# A nanobody on the F76 ridge of a DUF952 domain-containing protein

The surface covered here is mostly greasy: aromatic and aliphatic side chains from two helices and a strand, edged by loops that offer exposed backbone and a few acidic groups. It belongs to a eukaryotic DUF952 domain-containing protein, and the binder is a nanobody. All structures and binding outcomes below are computed from models of the complex, not measured, so whether any design really binds is unknown.

Target sequence: MVFPTVSGEDAGRWAPTGLGDGTHAHSVPKRVFKLAIQEEVTAFNKSGKIESSLDATDGFIHLSDNVSARVVAKLFFTKATDLRLIELDAQKFEGPIQWIIGKMGDAQPDRKVLDRAKTTIHFLRSDGCVHVYGGVSTKWIVREEAVPLGADGVHIFPEWLDAM

Starting nanobody: QVQLVETGGGLVQAGGSLRLSCATSGFLAYVTSRGWYRQAPGKERELVASIRVNGKTEYADSVKGRFTISRDNAKNTISLEMNSLKPDDTAVYYCNIRRGGYNTIDNWGQGTQVTVSS

Folding the sequences together gives this model.
């Protein structure tokens, strides 16, 4: 069992209001990633929470799987010279944990669904977006590394990201 | 890339109603808001209505109480119900998706004409 749920060992991936496609029930990411600039990382360490201004506004923590992190950097961190990659152990997020597998465009889980668990992880699998409700502690950081901007304007990610 | 396609525009009498729809597709990570803007000839593009990811809505003062923005997640569409239309509502209406992290990206549709005759 990769991630326990409120309702059972294997069922958290399919909440009643969540839409899982079933094709990735075994492949929910154990490791998820936060991209942030240094100022944000400093703030996370002070607060003990992985929460940017955007996360606070949206009401969930924006994380990525290992594939989408590069796309996020290219689109939304253009020209950032102080980009950091934070690897998090999603298995250790505060439990009970429920997983909802869906697709981009799905509604946020409603309050009734969110109330079933301490942590809800809404994995929008087609885009590799990982939306976490209930907060993410800095305690769950596995590692944090620089993602330097290359001369061609493309961020240079660590090799181990692709091995995941 | 993100693609946005508006439908539902047309000619309508003052006091009438229209429903605009915007089909959305593509890589939609980091969406902060979805919305409708409009531009009358010779004027600046202006916000009509927006809906944030958390469901919070915002409306231009000139349309409050008459227009309603909504989102259909199953169909990846954004809709604008327009009631009690006035000639001043005549414009090209554009669907918008705003995405942001460190930097912000606005994505725009091609627009759909709404003409309100008196």
């Amino acid at each position: 069992m990769v991630f326990p749920t409120v309702s059972g060992e294997d069922a958290g991936r399919w909440a009643p209001t969540g839409l899982g496609d079933g094709t990735h029930a075994h492949s929910v990411p154990k490791r998820v990633f936060k991209l942030a600039i240094q100022e944000e990382v400093t703030a996370f360490n002070k607060s003990g929470k992985i929460e940017s201004s955007l996360d606070a506004t949206d009401g969930f923590i924006h994380l990525s799987d290992n594939v989408s992190a590069r796309v996020v950097a290219k689109l939304f961190f253009t020209k950032a010279t102080d980009l950091r990659l934070i690897e998090l152990d999603a298995q250790k997020f505060e439990g009970p944990i429920q997983w909802i597998i869906g697709k981009m465009g799905d509604a946020q889980p409603d309050r009734k669904v969110l109330d079933r668990a301490k942590t809800t992880i809404h994995f929008l699998r087609s885009d590799g977006c990982v939306h976490v409700y209930g907060g993410v502690s800095t305690k769950w950081i596995v590692r944090e590394e620089a993602v330097p901007l290359g001369a061609d304007g493309v961020h240079i990610f660590p090799e181990w990201l692709d091995a995941m | 890339q993100v693609q946005l396609v508006e439908t539902g525009g047309g000619l309508v009498q003052a006091g009438g109603s229209l429903r605009l729809s915007c089909a959305t597709s593509g890589f939609l990570a980091y969406v902060t808001s979805r919305g409708w803007y409009r531009q009358a000839p010779g004027k600046e593009r202006e916000l009509v209505a927006s809906i944030r990811v958390n469901g919070k809505t915002e409306y231009a003062d000139s349309v409050k109480g008459r227009f309603t923005i909504s989102r259909d997640n199953a169909k990846n569409t954004i809709s604008l119900e327009m009631n009690s239309l006035k000639p001043d509502d005549t414009a090209v209406y554009y669907c918008n998706i705003r995405r942001g992290g460190y930097n912000t990206i606005d994505n725009w549709g091609q627009g759909t004409q709404v003409t309100v005759s008196s």

## The starting interface

Target F76 sits at the center, touched by binder residues from two loops. From CDR1, F27 lies against target V71, L75 and D127, L28 against M104, T32 against L54, and Y30 against L54, H62, V72 and F76. From CDR2, V53 covers target D58 and F60, while the N54 side chain hydrogen-bonds to the backbone of T57. From CDR3, R99 and I105 reach target F76, Y102 fills a space lined by I37, F77 and A80, and the N103 side chain hydrogen-bonds to the backbone around F77 and T78. This design is the first incumbent.

## CDR1 and the CDR2 turn

The first mutant carries two replacements, F to K at position 27 and N to Y at position 54. It is far inferior by the score, and the incumbent stays. The model no longer places either residue reliably. Lysine brings a charge to a spot where F27 met target V71 and L75, which may be part of the trouble, but the pair cannot be separated.

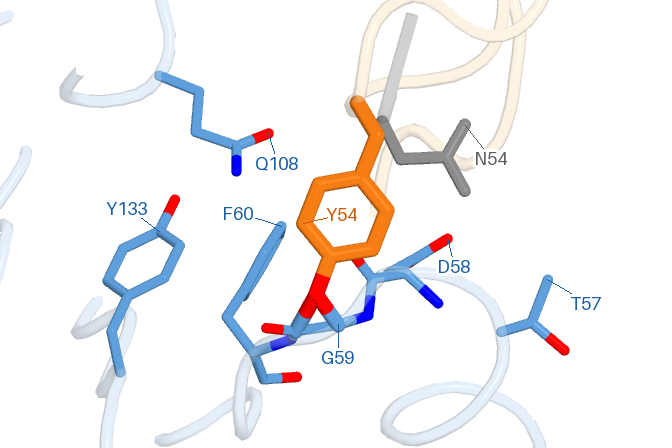
N to Y at position 54 with target T57, D58, G59, F60, Q108 and Y133; the old side chain is gray, the new one orange and the target's residues blue. Only one of the repeated predictions is pictured each time, with dashes for its possible hydrogen bonds; only those that persist from model to model count as bonds in the text.

The next mutant has one replacement, S to T at position 33 in CDR1. It is predicted to be harmless, neither gaining nor losing appreciably, and the incumbent is kept. Neither side chain has a lasting contact with the target, which fits the flat result. Elsewhere, only the framework residue N73 loses its contact with target D106.

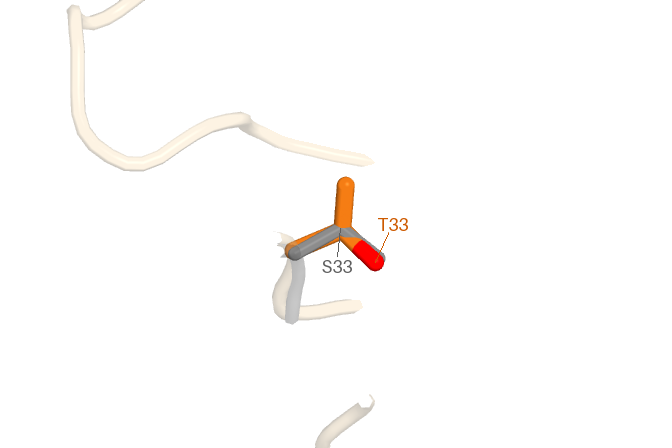
S to T at position 33, with no target residue close enough to be drawn.

## CDR1 and CDR3 around target F76

Three replacements come together in this mutant: L to I at position 28, R to Q at position 99 and N to D at position 103. The prediction puts it far behind, so nothing is carried forward. All three residues lose a dependable placement. In the incumbent, N103 bonds to the backbone of target L75, F77 and T78; aspartate swaps its neutral amide for a negative charge, a possible but unisolated cause.

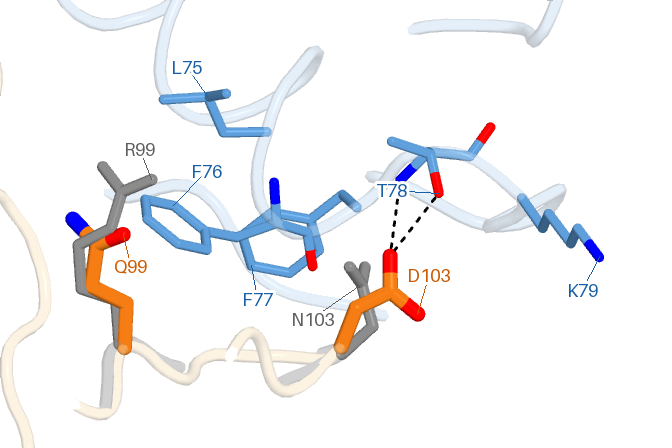
N to D at position 103 and R to Q at position 99, with target L75, F76, F77, T78 and K79.

Another triple mutant has F to W at position 27, T to H at position 32 and R to Q at position 99. It is predicted to boost binding and becomes the new incumbent. W27 keeps the contacts of F27 and adds target F76, while H32 stays on L54 and Q99 on F76. N103 trades its bond to the L75 backbone for contact with T78. The larger aromatic ring may help, but the three replacements share the credit.

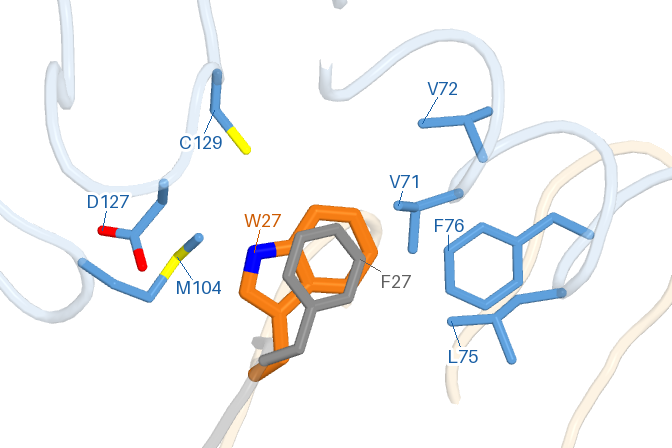
F to W at position 27, with target V71, V72, L75, F76, M104, D127 and C129.

On this background, a mutant takes Y to F at position 30, G to A at position 100 and N to G at position 103. It comes out behind in the prediction, and the incumbent stands. The binder shifts into a different pose, where F30 meets a wider set of target residues, including S68, V71 and D127. G103 only grazes target L54 and F76. Having no side chain, glycine cannot replace the bond from N103 to the T78 backbone, a likely part of the loss.

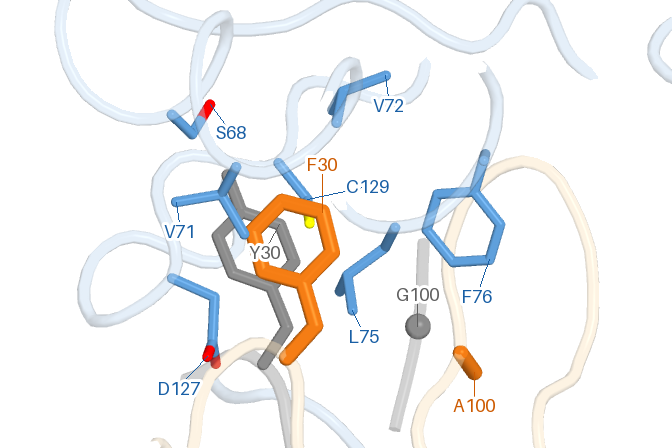
Y to F at position 30 and G to A at position 100, with target S68, V71, V72, L75, F76, D127 and C129, and the old binder laid onto the new pose.

Next, W to F at position 27 is tried alone. The score hardly moves, so this replacement is predicted to be harmless and is not adopted. F27 gives up target F76 but still covers V71, L75 and D127, and N103 regains its bond to the L75 backbone while losing contact with T78. Either aromatic ring seems to serve here, which suggests that tryptophan alone does not explain the earlier gain.

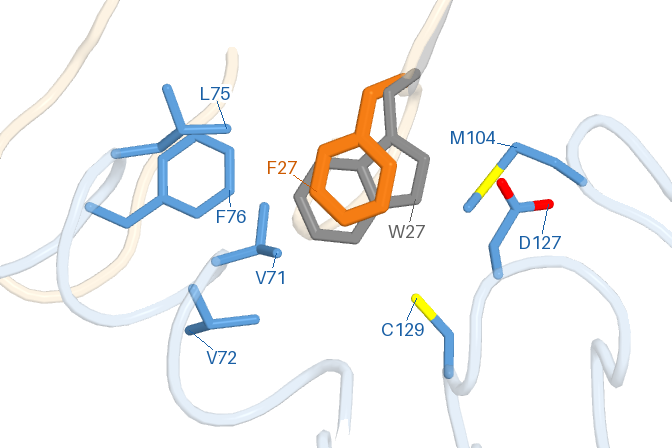
W to F at position 27, with target V71, V72, L75, F76, M104, D127 and C129.

## The F77 pocket and the D58–F60 edge

Here the single replacement is Y to W at position 102 in CDR3. It is predicted to diminish binding, and the incumbent remains. W102 still touches target I37, F77 and A80 and keeps its backbone pairing with F76, so its own contacts do not explain the loss. The N54 bond to the T57 backbone disappears across the interface. Tryptophan's greater bulk may suit this space less well.

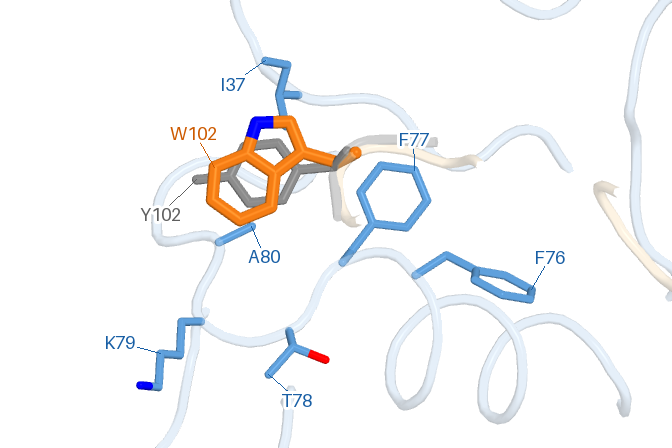
Y to W at position 102, with target I37, F76, F77, T78, K79 and A80.

In CDR2, a mutant combines V to A at position 53 with N to H at position 54. By the score it is inferior, and neither replacement is retained. A53 makes only slight contact with target D58 and Q108, whereas V53 covered D58 and F60. H54 rests against T57 without the hydrogen bond N54 made to its backbone. Alanine's smaller size probably accounts for the thinner cover at 53, though the two effects are not separated.

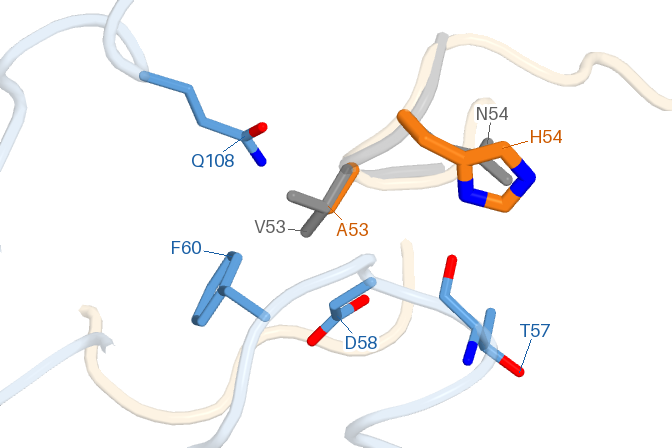
V to A at position 53 and N to H at position 54, with target T57, D58, F60 and Q108.

## The center of CDR1 and the tip of CDR3

This mutant joins L to I at position 28, Y to F at position 30 and N to D at position 103. It is predicted to be very harmful, leaving the incumbent in place. None of the three residues keeps a credible position. Phenylalanine lacks tyrosine's hydroxyl and aspartate adds a charge; either change could matter, and the trial cannot say which does.

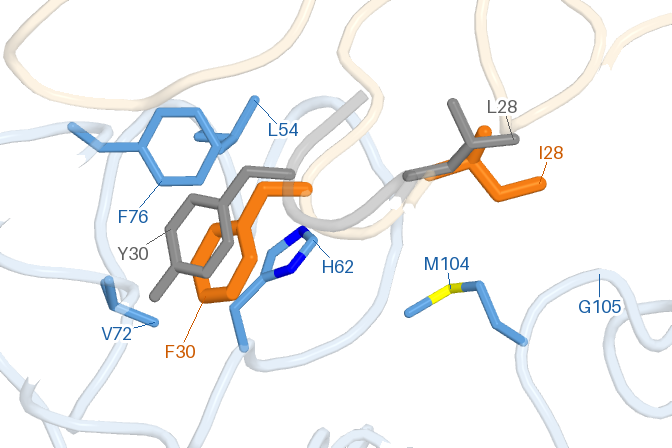
Y to F at position 30 and L to I at position 28, with target L54, H62, V72, F76, M104 and G105.

The replacements now are L to T at position 28, Y to R at position 30 and R to Y at position 52. Binding is predicted to weaken, and the incumbent is unchanged. T28 keeps its contact with target M104, but R30 loses L54 and comes near K34 of the target. Two positive charges close together are a plausible cost. Y52 leaves T57 and N54 loses its bond there, even as H32 gains contact with T57 and N103 a bond to T78.

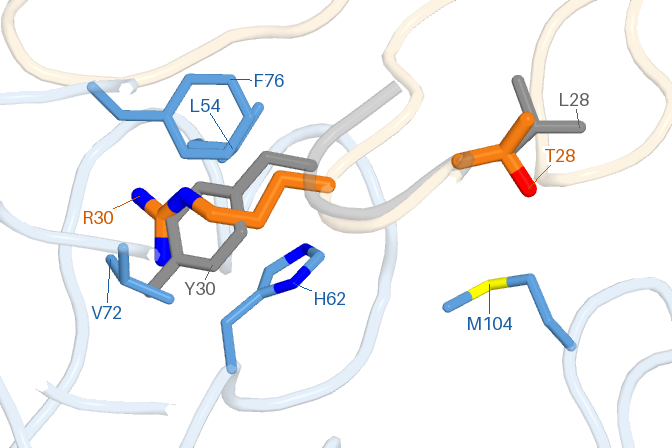
Y to R at position 30 and L to T at position 28, with target L54, H62, V72, F76 and M104.

A double mutant has W to L at position 27 and N to W at position 103. The prediction sets it far behind, so the incumbent holds. Both residues lose any reliable placement. Leucine is not aromatic, and tryptophan lacks the amide of N103; either could contribute, but they are tested only as a pair.

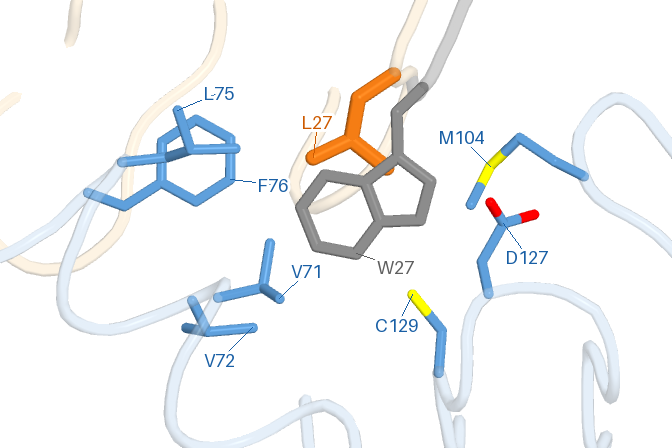
W to L at position 27, with target V71, V72, L75, F76, M104, D127 and C129.

## CDR3 against F76 and F77

One replacement is made here, Q to V at position 99. It is predicted to be severely harmful and is dropped. Q99 lies against target F76, and with valine the model finds no convincing arrangement. As this is the only change, the loss belongs to it. Valine is shorter than glutamine and has no polar group, which may be why it fails to substitute.

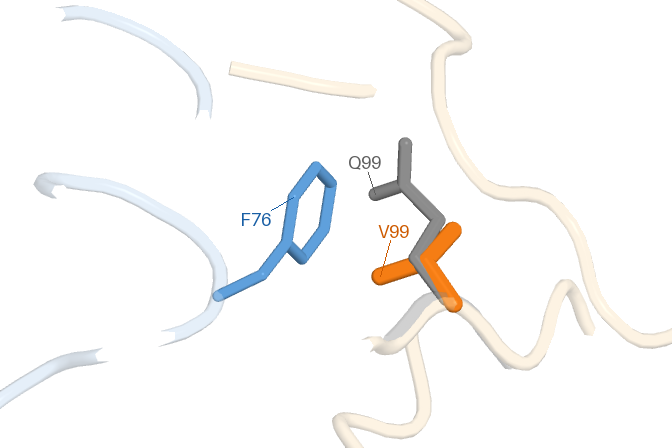
Q to V at position 99, with target F76.

Another mutant brings H to S at position 32, N to D at position 103 and I to V at position 105. It comes out far behind in the prediction, and the incumbent is retained. The contacts of H32 with target L54, of N103 with F76 to T78, and of I105 with L75 and F76 can no longer be modeled with confidence. The new charge at 103 is again a suspect, not a proven cause.

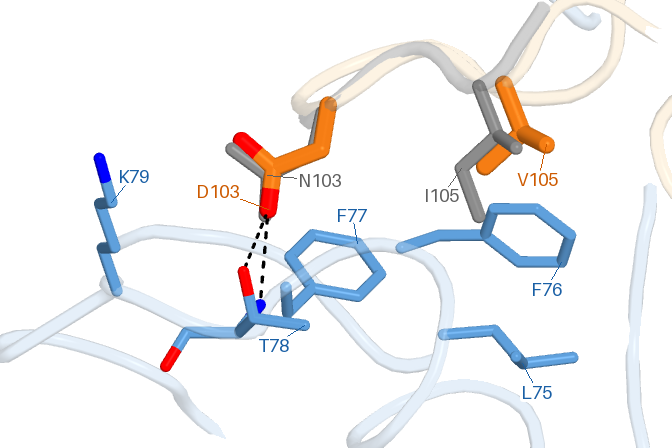
N to D at position 103 and I to V at position 105, with target L75, F76, F77, T78 and K79.

CDR2 and CDR3 change together in the mutant with V to F at position 53 and Q to Y at position 99. It is much inferior by the score, and the incumbent carries on. Neither new ring is placed dependably, against target D58 and F60 or against F76. Both side chains are bulkier than those they replace, so crowding is possible, but the blame cannot be divided.

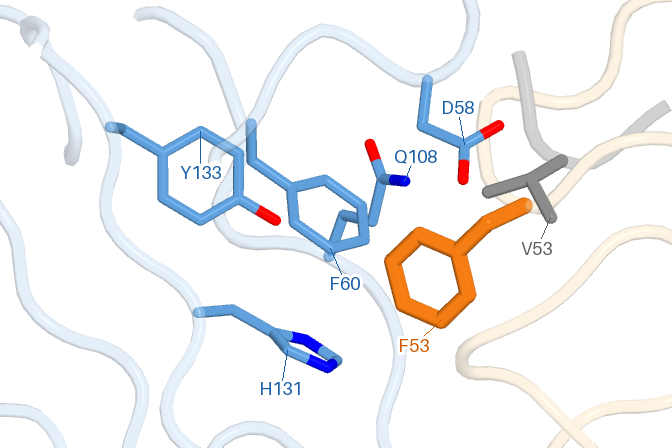
V to F at position 53, with target D58, F60, Q108, H131 and Y133.

The replacement I to V at position 105 is then made on its own. It leaves the score about level and is predicted to be harmless, though it is not carried forward. V105 keeps target F76 and gives up L75, as might be expected of a slightly smaller side chain. This makes it an unlikely main cause of the collapse when it came with changes at 32 and 103.

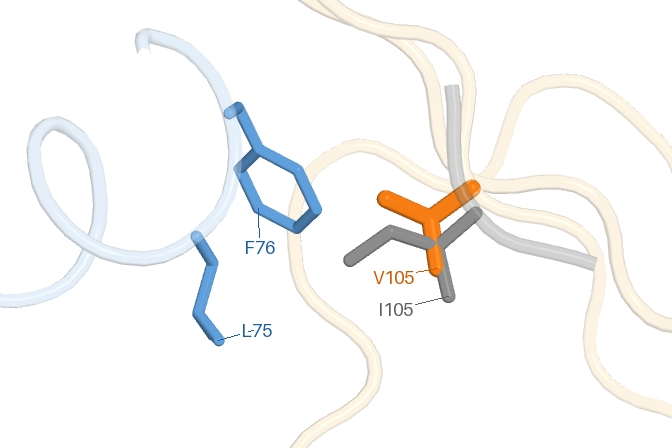
I to V at position 105, with target L75 and F76.

A further single replacement is G to P at position 101. It is superior by the score and becomes the incumbent. G101 only skims target L54 and F76, whereas P101 rests firmly on F76 and F77, and Y102 gains contact with F76. N103 loses contact with T78, and I105 with L75. The added nonpolar surface against two aromatic residues is a reasonable explanation for the gain.

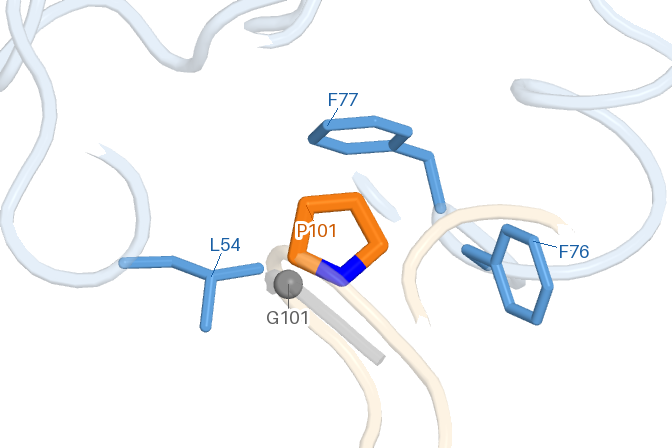
G to P at position 101, with target L54, F76 and F77.

## The CDR2 edge and its neighbors

This mutant pairs R to T at position 52 with T to V at position 104. It comes out ahead in the prediction, and both replacements are carried forward. Neither new residue holds a steady contact with the target, and T52 even gives up the contact of R52 with T57. Meanwhile W27 gains target M104 and C129, N103 gains F77, and N73 loses D106. The contacts do not show how the two replacements bring this about, or which matters more.

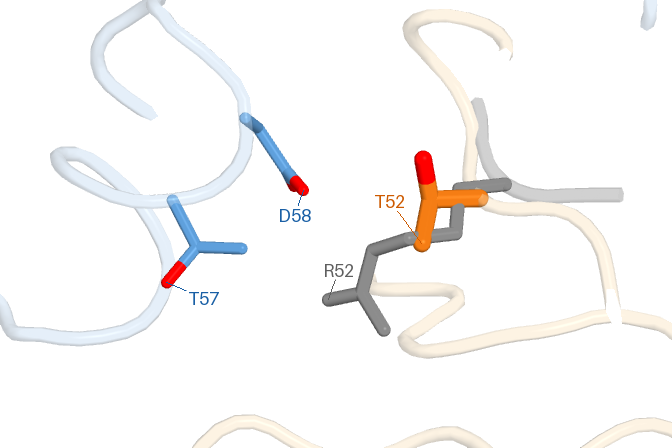
R to T at position 52, with target T57 and D58.

The following mutant combines A to M at position 29, H to Y at position 32 and Y to F at position 102. It is predicted to diminish binding greatly, and the incumbent stays. M29 gains firm contact with target V72, F76 and C129, yet W27 loses V72, M104 and D127, and Y32 loses L54. F102 keeps its neighbors I37, F77 and A80. The larger methionine may displace W27, though the trial does not isolate it.

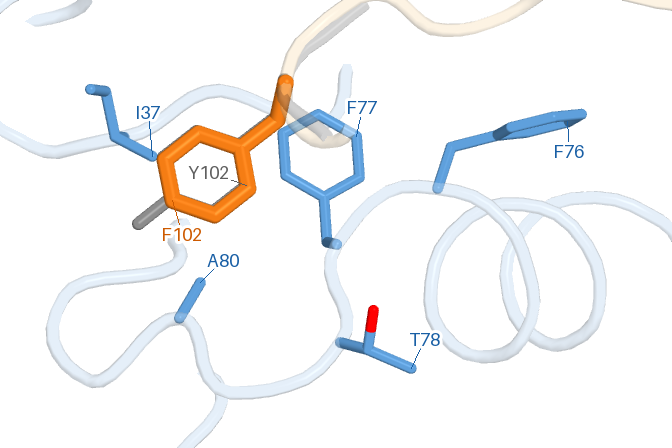
Y to F at position 102, with target I37, F76, F77, T78 and A80.

## The resulting interface

The best design overall is therefore the mutant that added T52 and V104. Relative to the start it also carries W27, H32, Q99 and P101, and it is predicted to be far superior to that starting design.

Final nanobody: QVQLVETGGGLVQAGGSLRLSCATSGWLAYVHSRGWYRQAPGKERELVASITVNGKTEYADSVKGRFTISRDNAKNTISLEMNSLKPDDTAVYYCNIRQGPYNVIDNWGQGTQVTVSS

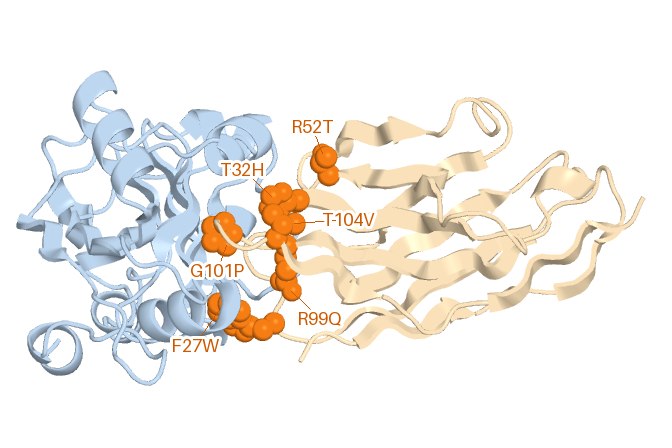
The whole final complex, with the target pale blue, the binder pale orange and the side chains that differ from the start as orange spheres.

## What this target wants from a binder

The predictions favor a broad nonpolar and aromatic cover over the ridge around target F76, pinned by polar side chains that reach exposed backbone. At position 27 they favor an aromatic ring: phenylalanine and tryptophan score alike, while lysine and leucine appear only in mutants that collapse. Tyrosine is the safest choice at 30, since phenylalanine and arginine both occur only in losing combinations.

In CDR2, valine at 53 and asparagine at 54 are worth keeping. Smaller or larger side chains at 53, and histidine or tyrosine at 54, all come in losing mutants, though never alone.

CDR3 carries much of the interface. Position 99 accepts long polar side chains, arginine at the start and glutamine later, and valine is clearly disfavored. Proline at 101 is favored on its own evidence. Tyrosine at 102 is preferred to tryptophan, while phenylalanine remains unresolved. At 103, every departure from asparagine falls behind, aspartate each time with a total loss of confidence, but always alongside other changes. Isoleucine and valine are interchangeable at 105.

The main things to avoid, on this evidence, are charge at 27 or 103, a positive charge at 30 near target K34, and a short nonpolar side chain at 99.